Biochemist: The target is a peptidyl-prolyl cis-trans isomerase from the PACMAD clade: MALSGRRRSVPLCLWLALAAATLTLTQAHEDTEAELNKITNKVFLDIQIDGKPVGRILIGLNGKAAPRTTGEKGIGKHGERLHYKGTFFTRVVTGFIIQGGDVVNNNGSGCDSIYGDKFADEDFKLHHKLGVVSMVNEVNILPDGQRKAVKDTNGSQFFITVADTPKTRGLDGQHVVFGRVISGMDVVHKIEALGNFNMAETGQKGRVLIANSGELPMSDELK

The starting minibinder is: MTRRERVEAAFAELLAAYEDGKITARQLRKALFARFEDPADAEILAELFNENRGAFRRGDLMKPD

Computed backbone of the complex, before any changes:
Amino acid sequence: MALSGRRRSVPLCLWLALAAATLTLTQAHEDTEAELNKITNKVFLDIQIDGKPVGRILIGLNGKAAPRTTGEKGIGKHGERLHYKGTFFTRVVTGFIIQGGDVVNNNGSGCDSIYGDKFADEDFKLHHKLGVVSMVNEVNILPDGQRKAVKDTNGSQFFITVADTPKTRGLDGQHVVFGRVISGMDVVHKIEALGNFNMAETGQKGRVLIANSGELPMSDELK
Amino acid sequence: MTRRERVEAAFAELLAAYEDGKITARQLRKALFARFEDPADAEILAELFNENRGAFRRGDLMKPD
């Protein structure tokens, strides 16, 4: 039974190779997660409610996780990462989301990009949690009466989550996360505090204006 | 009257109320799925909603809900 003894005498170089391979895979995994979460661009939204300035929302874009969505084939335009000046936050669902960025109709009904097209779901690598920025999609109605996002129906509209609940986490796999609020969640919550509304449903005039938007320089240490 | 014809008649009735602004898209959906609990009817309802997207205001076709 000489063959069974060989399985008990694994050479030291094999053990070292296994340990090195395990360490390499662990380190590559950590680098991939850090790369996906990296903020590649900083954009701001200056908010007015009923004509009164209420502050700035600063959004970090995930250009490594969602390069097409954050770029000129998605929400970008001619080197600008955000082009929402003059648009409203058109919908609030308290305890869930605030929604805006309808560059087509400025009332929540626009379903196309600034370029007149819908674009593909790039990936679902990033998860929904409090303060993420994610794409609005069209819906299908399911036989159980629930609504499901239609694949590849990204336009210009986005939403910001205001809670971390099972309902929020249920958006994973349906909506592309492309950024997060890095400062100004107090402004986001001021918008939420107006209570439930939906301009697309009621036709009410806009109250929450993106009075200005633009991009800020990135720090070299964040590259 | 076929199953589909019965479901279509109810869908058309409530869709007309929605188009007249008497009910919301949410009210339309909830009323119809409450009326038609049979899975075969519910399958037809889902088809009718999705086949008639052009009758809905575009903002009523957007997620998240």
């Amino acid at each position: 039974m000489a063959l069974s003894g060989r399985r008990r005498s694994v050479p030291l170089c094999l053990w070292l190779a296994l340990a090195a391979a395990t360490l390499t895979l662990t380190q590559a995994h950590e680098d991939t997660e850090a790369e996906l979460n990296k903020i590649t661009n900083k954009v701001f939204l200056d908010i007015q409610i009923d004509g009164k300035p209420v502050g700035r929302i600063l959004i970090g874009l995930n250009g490594k996780a969602a390069p097409r969505t954050t770029g000129e084939k998605g929400i970008g335009k001619h080197g600008e990462r955000l082009h929402y000046k003059g648009t409203f936050f058109t919908r609030v669902v308290t305890g869930f989301i605030i929604q805006g960025g309808d560059v087509v109709n400025n009332n929540g009904s626009g379903c196309d990009s600034i370029y007149g097209d819908k674009f593909a779901d790039e990936d679902f690598k990033l998860h929904h949690k409090l303060g993420v920025v994610s794409m609005v999609n069209e819906v299908n109605i399911l036989p159980d009466g629930q609504r499901k996002a239609v694949k590849d129906t990204n336009g210009s509209q986005f939403f910001i989550t205001v809670a971390d609940t099972p309902k929020t986490r249920g958006l994973d796999g349906q909506h592309v996360v492309f950024g997060r609020v890095i400062s100004g969640m107090d402004v986001v919550h001021k918008i939420e505090a107006l209570g439930n509304f939906n301009m697309a449903e009621t036709g009410q005039k806009g109250r929450v204006l993106i009075a200005n938007s633009g991009e800020l320089p990135m720090s070299d240490e964040l590259k | 009257m076929t199953r589909r014809e019965r479901v279509e008649a109810a869908f058309a009735e409530l869709l007309a109320a929605y188009e007249d602004g008497k009910i919301t898209a949410r009210q339309l959906r909830k009323a119809l799925f409450a009326r038609f609990e049979d899975p075969a009817d519910a399958e037809i309802l889902a088809e009718l909603f999705n086949e008639n997207r052009g009758a809905f205001r575009r903002g009523d076709l957007m997620k998240p809900d």

Structural biologist: Every structure and outcome here is computed, not measured.

Biochemist: What does P64Y do? The binder's loop residue P64 rests against the target's F96, I97, F159 and L171, and its backbone hydrogen-bonds to R91.

Structural biologist: Predicted binding is much weaker, with no reliable placement of the binder. Tyrosine may be too bulky for that hydrophobic pocket, and it lacks proline's backbone constraint.

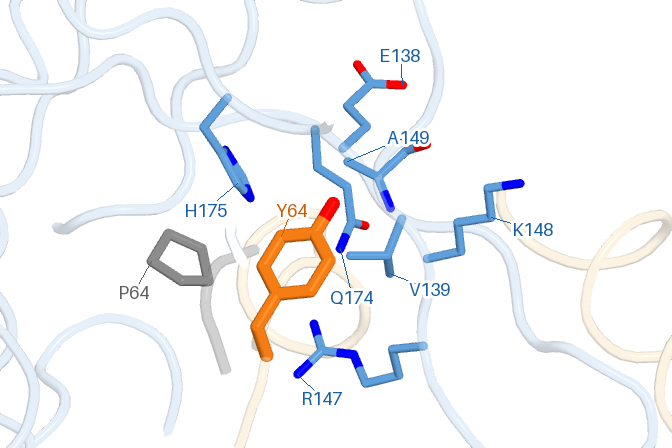
P64Y overlaid on the earlier pose near target V139, R147 and H175, with the old side chain gray, the new orange and target residues blue. The close-ups each come from a single predicted structure, whose polar contacts are dashed; some don't hold up in repeat predictions, and the text doesn't count them.

Biochemist: And P64H with R58K? The binder's R58, also in the loop, touches target S109 and C111.

Structural biologist: That variant is a far poorer predicted binder, and its position is uncertain. Losing proline again is a plausible cause, though R58K could contribute.

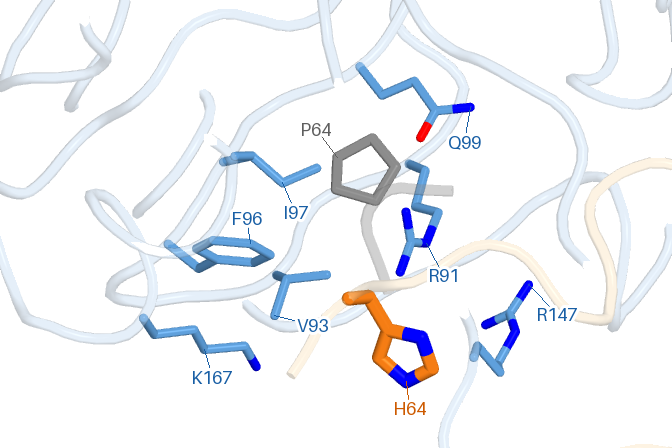
P64H overlaid on the earlier pose near target R91, F96 and I97.

Biochemist: What about R53L with D65T? In binder helix 3, R53 forms a salt bridge with target E138 and hydrogen-bonds to N140 and the V139 backbone. The terminal D65 pairs with target R147 and hydrogen-bonds through its backbone to R91.

Structural biologist: They are expected to hurt badly. No dependable pose emerges, perhaps because both mutations remove a charge that complements the target.

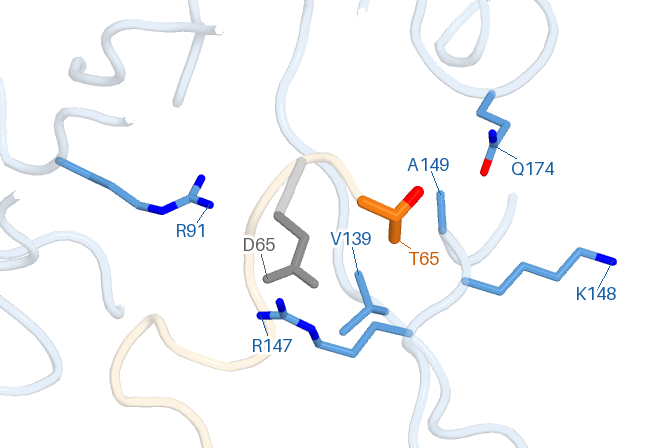
D65T near target R91 and R147.

Biochemist: Next is F33S with L61I. F33, in binder helix 2, covers target I141, P143 and G145; L61 makes a backbone hydrogen bond with target V139.

Structural biologist: Predicted binding drops sharply, and the arrangement is unresolved. Serine probably leaves that nonpolar patch uncovered, while isoleucine's branching might disturb the loop.

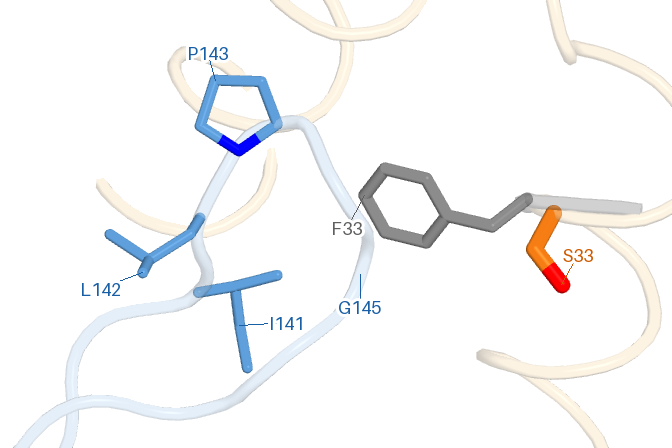
F33S overlaid on the earlier pose near target I141, P143 and G145.

Biochemist: F49L with N50R? Both are in helix 3: F49 touches target I141, while N50 touches N140 and hydrogen-bonds to the I141 backbone.

Structural biologist: This is a much poorer predicted binder, without a trustworthy pose. Leucine may cover I141 less well, or arginine may crowd N140.

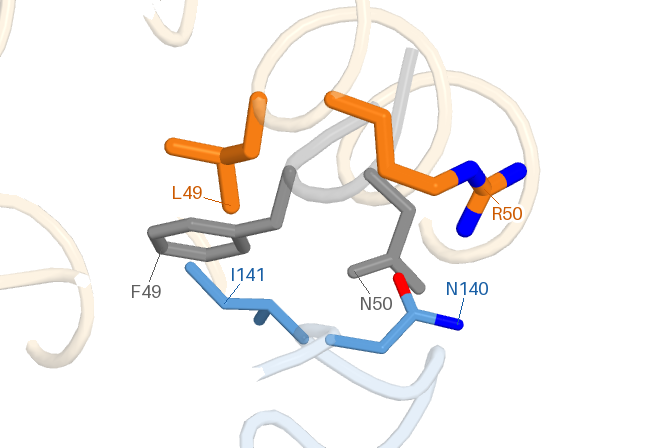
F49L and N50R near target N140 and I141.

Biochemist: On the same helix, E43 meets target P143, and A46 meets L142 and P143. How do E43D and A46G fare?

Structural biologist: Predicted binding is far weaker, and no clear complex forms. Both shorten side chains facing P143, and glycine may also loosen the helix.

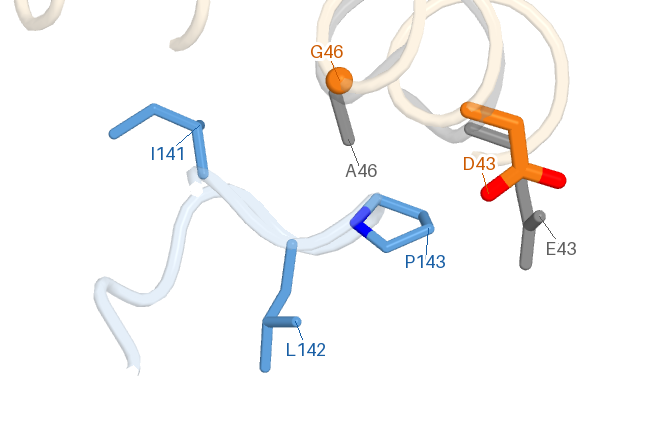
E43D and A46G near target L142 and P143.

Biochemist: What about A42F with F49Y? A42, in helix 3, only grazes target P143, and F49 lies against I141.

Structural biologist: The pair is expected to hurt greatly. With the placement uncertain, I can only suspect an awkward ring at 42 or a poorly accommodated hydroxyl at 49.

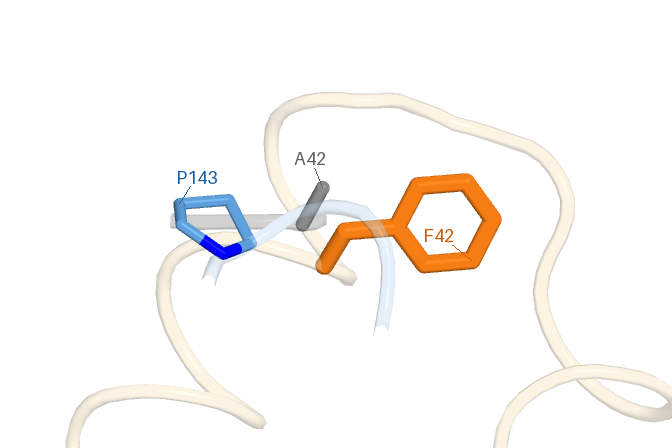
A42F near target P143.

Biochemist: R53F with M62F? R53 has its salt bridge to target E138. The loop's M62 contacts target C111 and V136 through E138, with a backbone hydrogen bond to R147.

Structural biologist: It is a far poorer predicted binder, with no settled pose. Like leucine, phenylalanine at 53 cannot pair with E138, and a rigid ring may fit worse than flexible methionine.

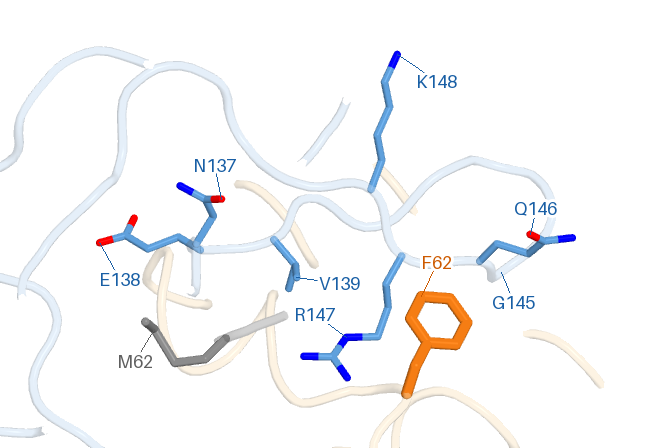
M62F overlaid on the earlier pose near target N137, E138 and R147.

Biochemist: Suppose M62F comes with P64A, changing the proline beside target F96 and I97.

Structural biologist: Predicted binding is weaker, again without a reliable pose. Alanine is small, so bulk alone seems unlikely to explain every setback at 64. Proline's shape may matter, although M62F confounds the comparison.

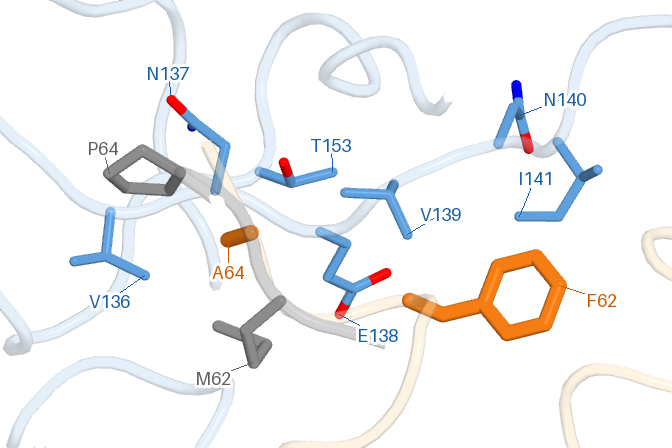
M62F and P64A overlaid on the earlier pose near target V136, N137 and V139.

Biochemist: And D60K with M62T? The loop's D60 sits near the like-charged target E201, and M62 lies along V136 through E138.

Structural biologist: They are expected to hurt considerably, and the binder's location is unclear. Any relief of repulsion is apparently outweighed, perhaps by losing methionine's reach or bringing lysine near target R91.

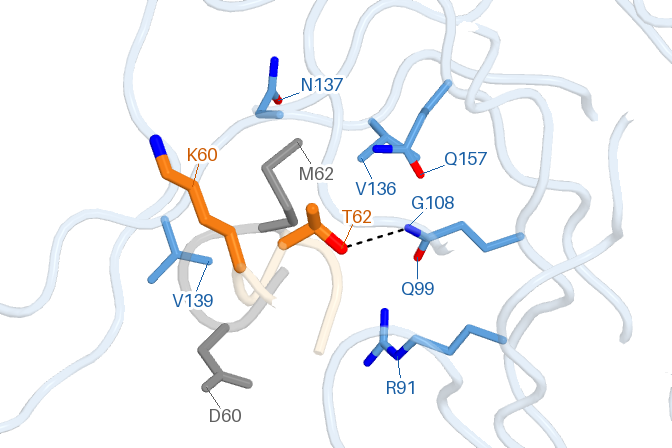
D60K and M62T near target R91, V136 and N137.

Biochemist: T24S with K63D? Both are in loops. T24 brushes target E201; K63 touches V139 and R147 and shares a backbone hydrogen bond with N137.

Structural biologist: Predicted binding is much stronger, making this the best design so far. The pose shifts, and D63 forms a salt bridge with target R91. Binder R53 gains contact with V150, R57 with A200, and R58's backbone with Q99, while the hydrogen bonds to V139 go. S24 still only brushes E201, so the charge reversal is the likelier cause, though it is not isolated.

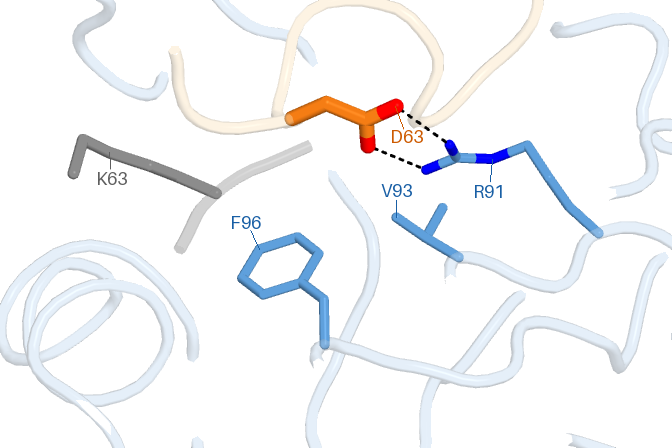
K63D near target R91, V93 and F96, with the old binder overlaid on the new pose.

Biochemist: On that new design, what does A42R do, given alanine's faint contact with target P143?

Structural biologist: It gives a better predicted binder and is kept. R42 lies against P143, probably thanks to its longer reach, although binder F33 loses P143 and R53 loses its hydrogen bond to N140.

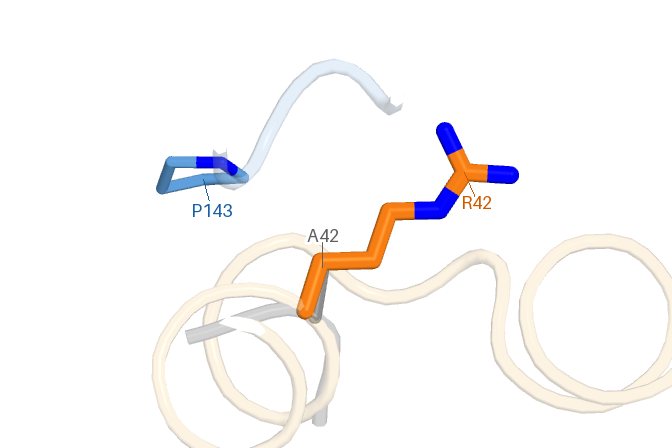
A42R near target P143.

Biochemist: E43Q with R57Q? E43 touches target P143, and the loop's R57 touches A200.

Structural biologist: Predicted binding is weaker. Q57 adds a hydrogen bond to the target's S109 backbone, and R53 regains N140, but Q43 pulls away from P143. The binder also loses its hydrogen bonds from N50 to N140 and R58 to C111, and R53's contact with V150. Those losses may outweigh the gains.

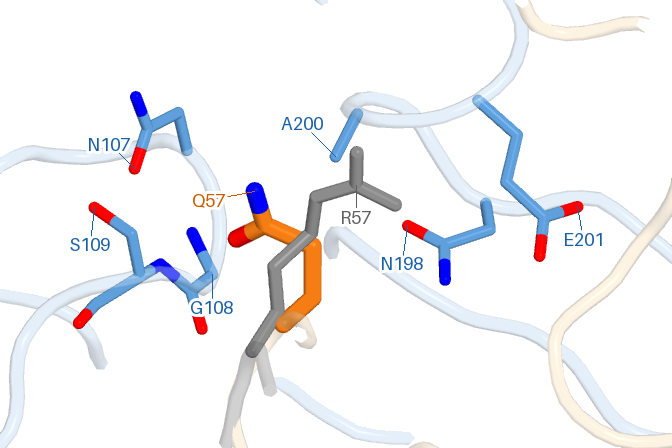
R57Q near target G108, S109 and A200.

Biochemist: What about N50T alone? N50 now hydrogen-bonds to target N140.

Structural biologist: Predicted binding is essentially unchanged, so it is not kept. T50 hardly reaches N140, but binder R53 picks up a hydrogen bond there, which may compensate.

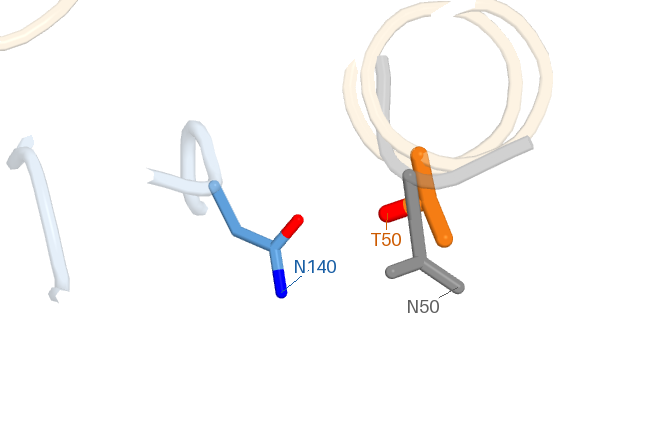
N50T near target N140.

Biochemist: F33Y with P64R? In the best design so far, F33 touches target I141 and G145, and P64 touches F96 and K167.

Structural biologist: That is a much poorer predicted binder, with no credible placement. Arginine removes the proline ring and may repel K167; tyrosine's hydroxyl could also be unwelcome.

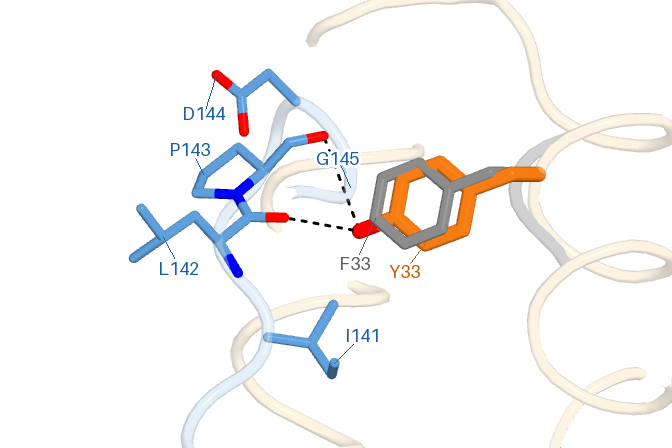
F33Y near target I141, P143 and G145.

Biochemist: N50D with R58K? N50 bonds to target N140. R58 hydrogen-bonds to the C111 and T153 backbones and, through its own backbone, to Q99; it also touches N137 and Q157 and lies near the like-charged K118.

Structural biologist: They are expected to hurt severely. D50 scarcely meets N140, and K58 retains only contact with C111. Since threonine was tolerated at 50, I suspect the lost network at 58, though aspartate's charge could matter too.

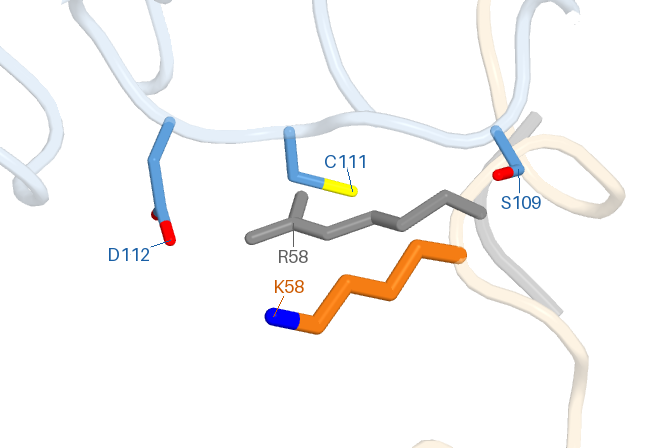
R58K near target S109, C111 and D112, with the old binder overlaid on the new pose.

Biochemist: And N50T with R58P, replacing those same residues and their contacts?

Structural biologist: Predicted binding is stronger, and both are kept. P58 preserves the backbone bond to target Q99 and nestles against S109, G110 and C111. Binder D20 and G21 gain hydrogen bonds to T202, and R53 to N140, while T50 only skims N140 and R42 leaves P143. N50T alone was neutral, so proline probably drives the gain, perhaps by holding the loop in a shape lysine does not.

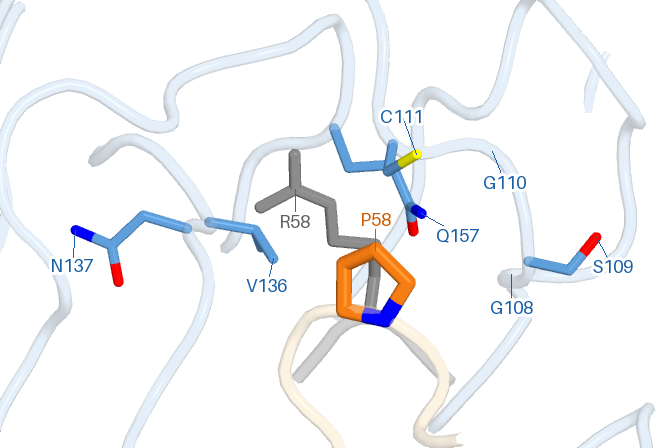
R58P near target S109, G110 and C111.

Biochemist: Which design is best overall?

Structural biologist: The one carrying T24S, A42R, N50T, R58P and K63D, a far better predicted binder than the start: MTRRERVEAAFAELLAAYEDGKISARQLRKALFARFEDPADREILAELFTENRGAFRPGDLMDPD

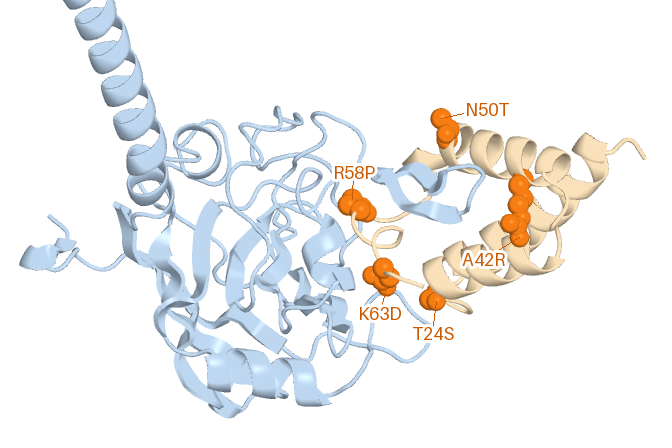
The final complex, with the target pale blue, the binder pale orange and side chains that differ from the start as orange spheres.

Biochemist: So what does this target want from a binder?

Structural biologist: The predictions favor a well-shaped C-terminal loop, with acidic D60 and D63 facing target R91. Binder P58 fits against target S109 through C111, flexible M62 against I97, F159 and H175, and P64 against F96.

On the helices, they favor nonpolar F33, F49 and A46 around target I141 through P143, the reach of E43 toward P143, and a positive R53 opposite target E138. Arginine at 42 is expected to help, although its contact does not persist, and position 50 tolerates threonine.

They disfavor replacing P64, and probably a positive charge at 63. Variants that replace M62, remove R53's charge, alter F33 or F49, or shorten 43 and 46 also have weaker predicted binding, but those mutations come in pairs, so their individual costs remain uncertain.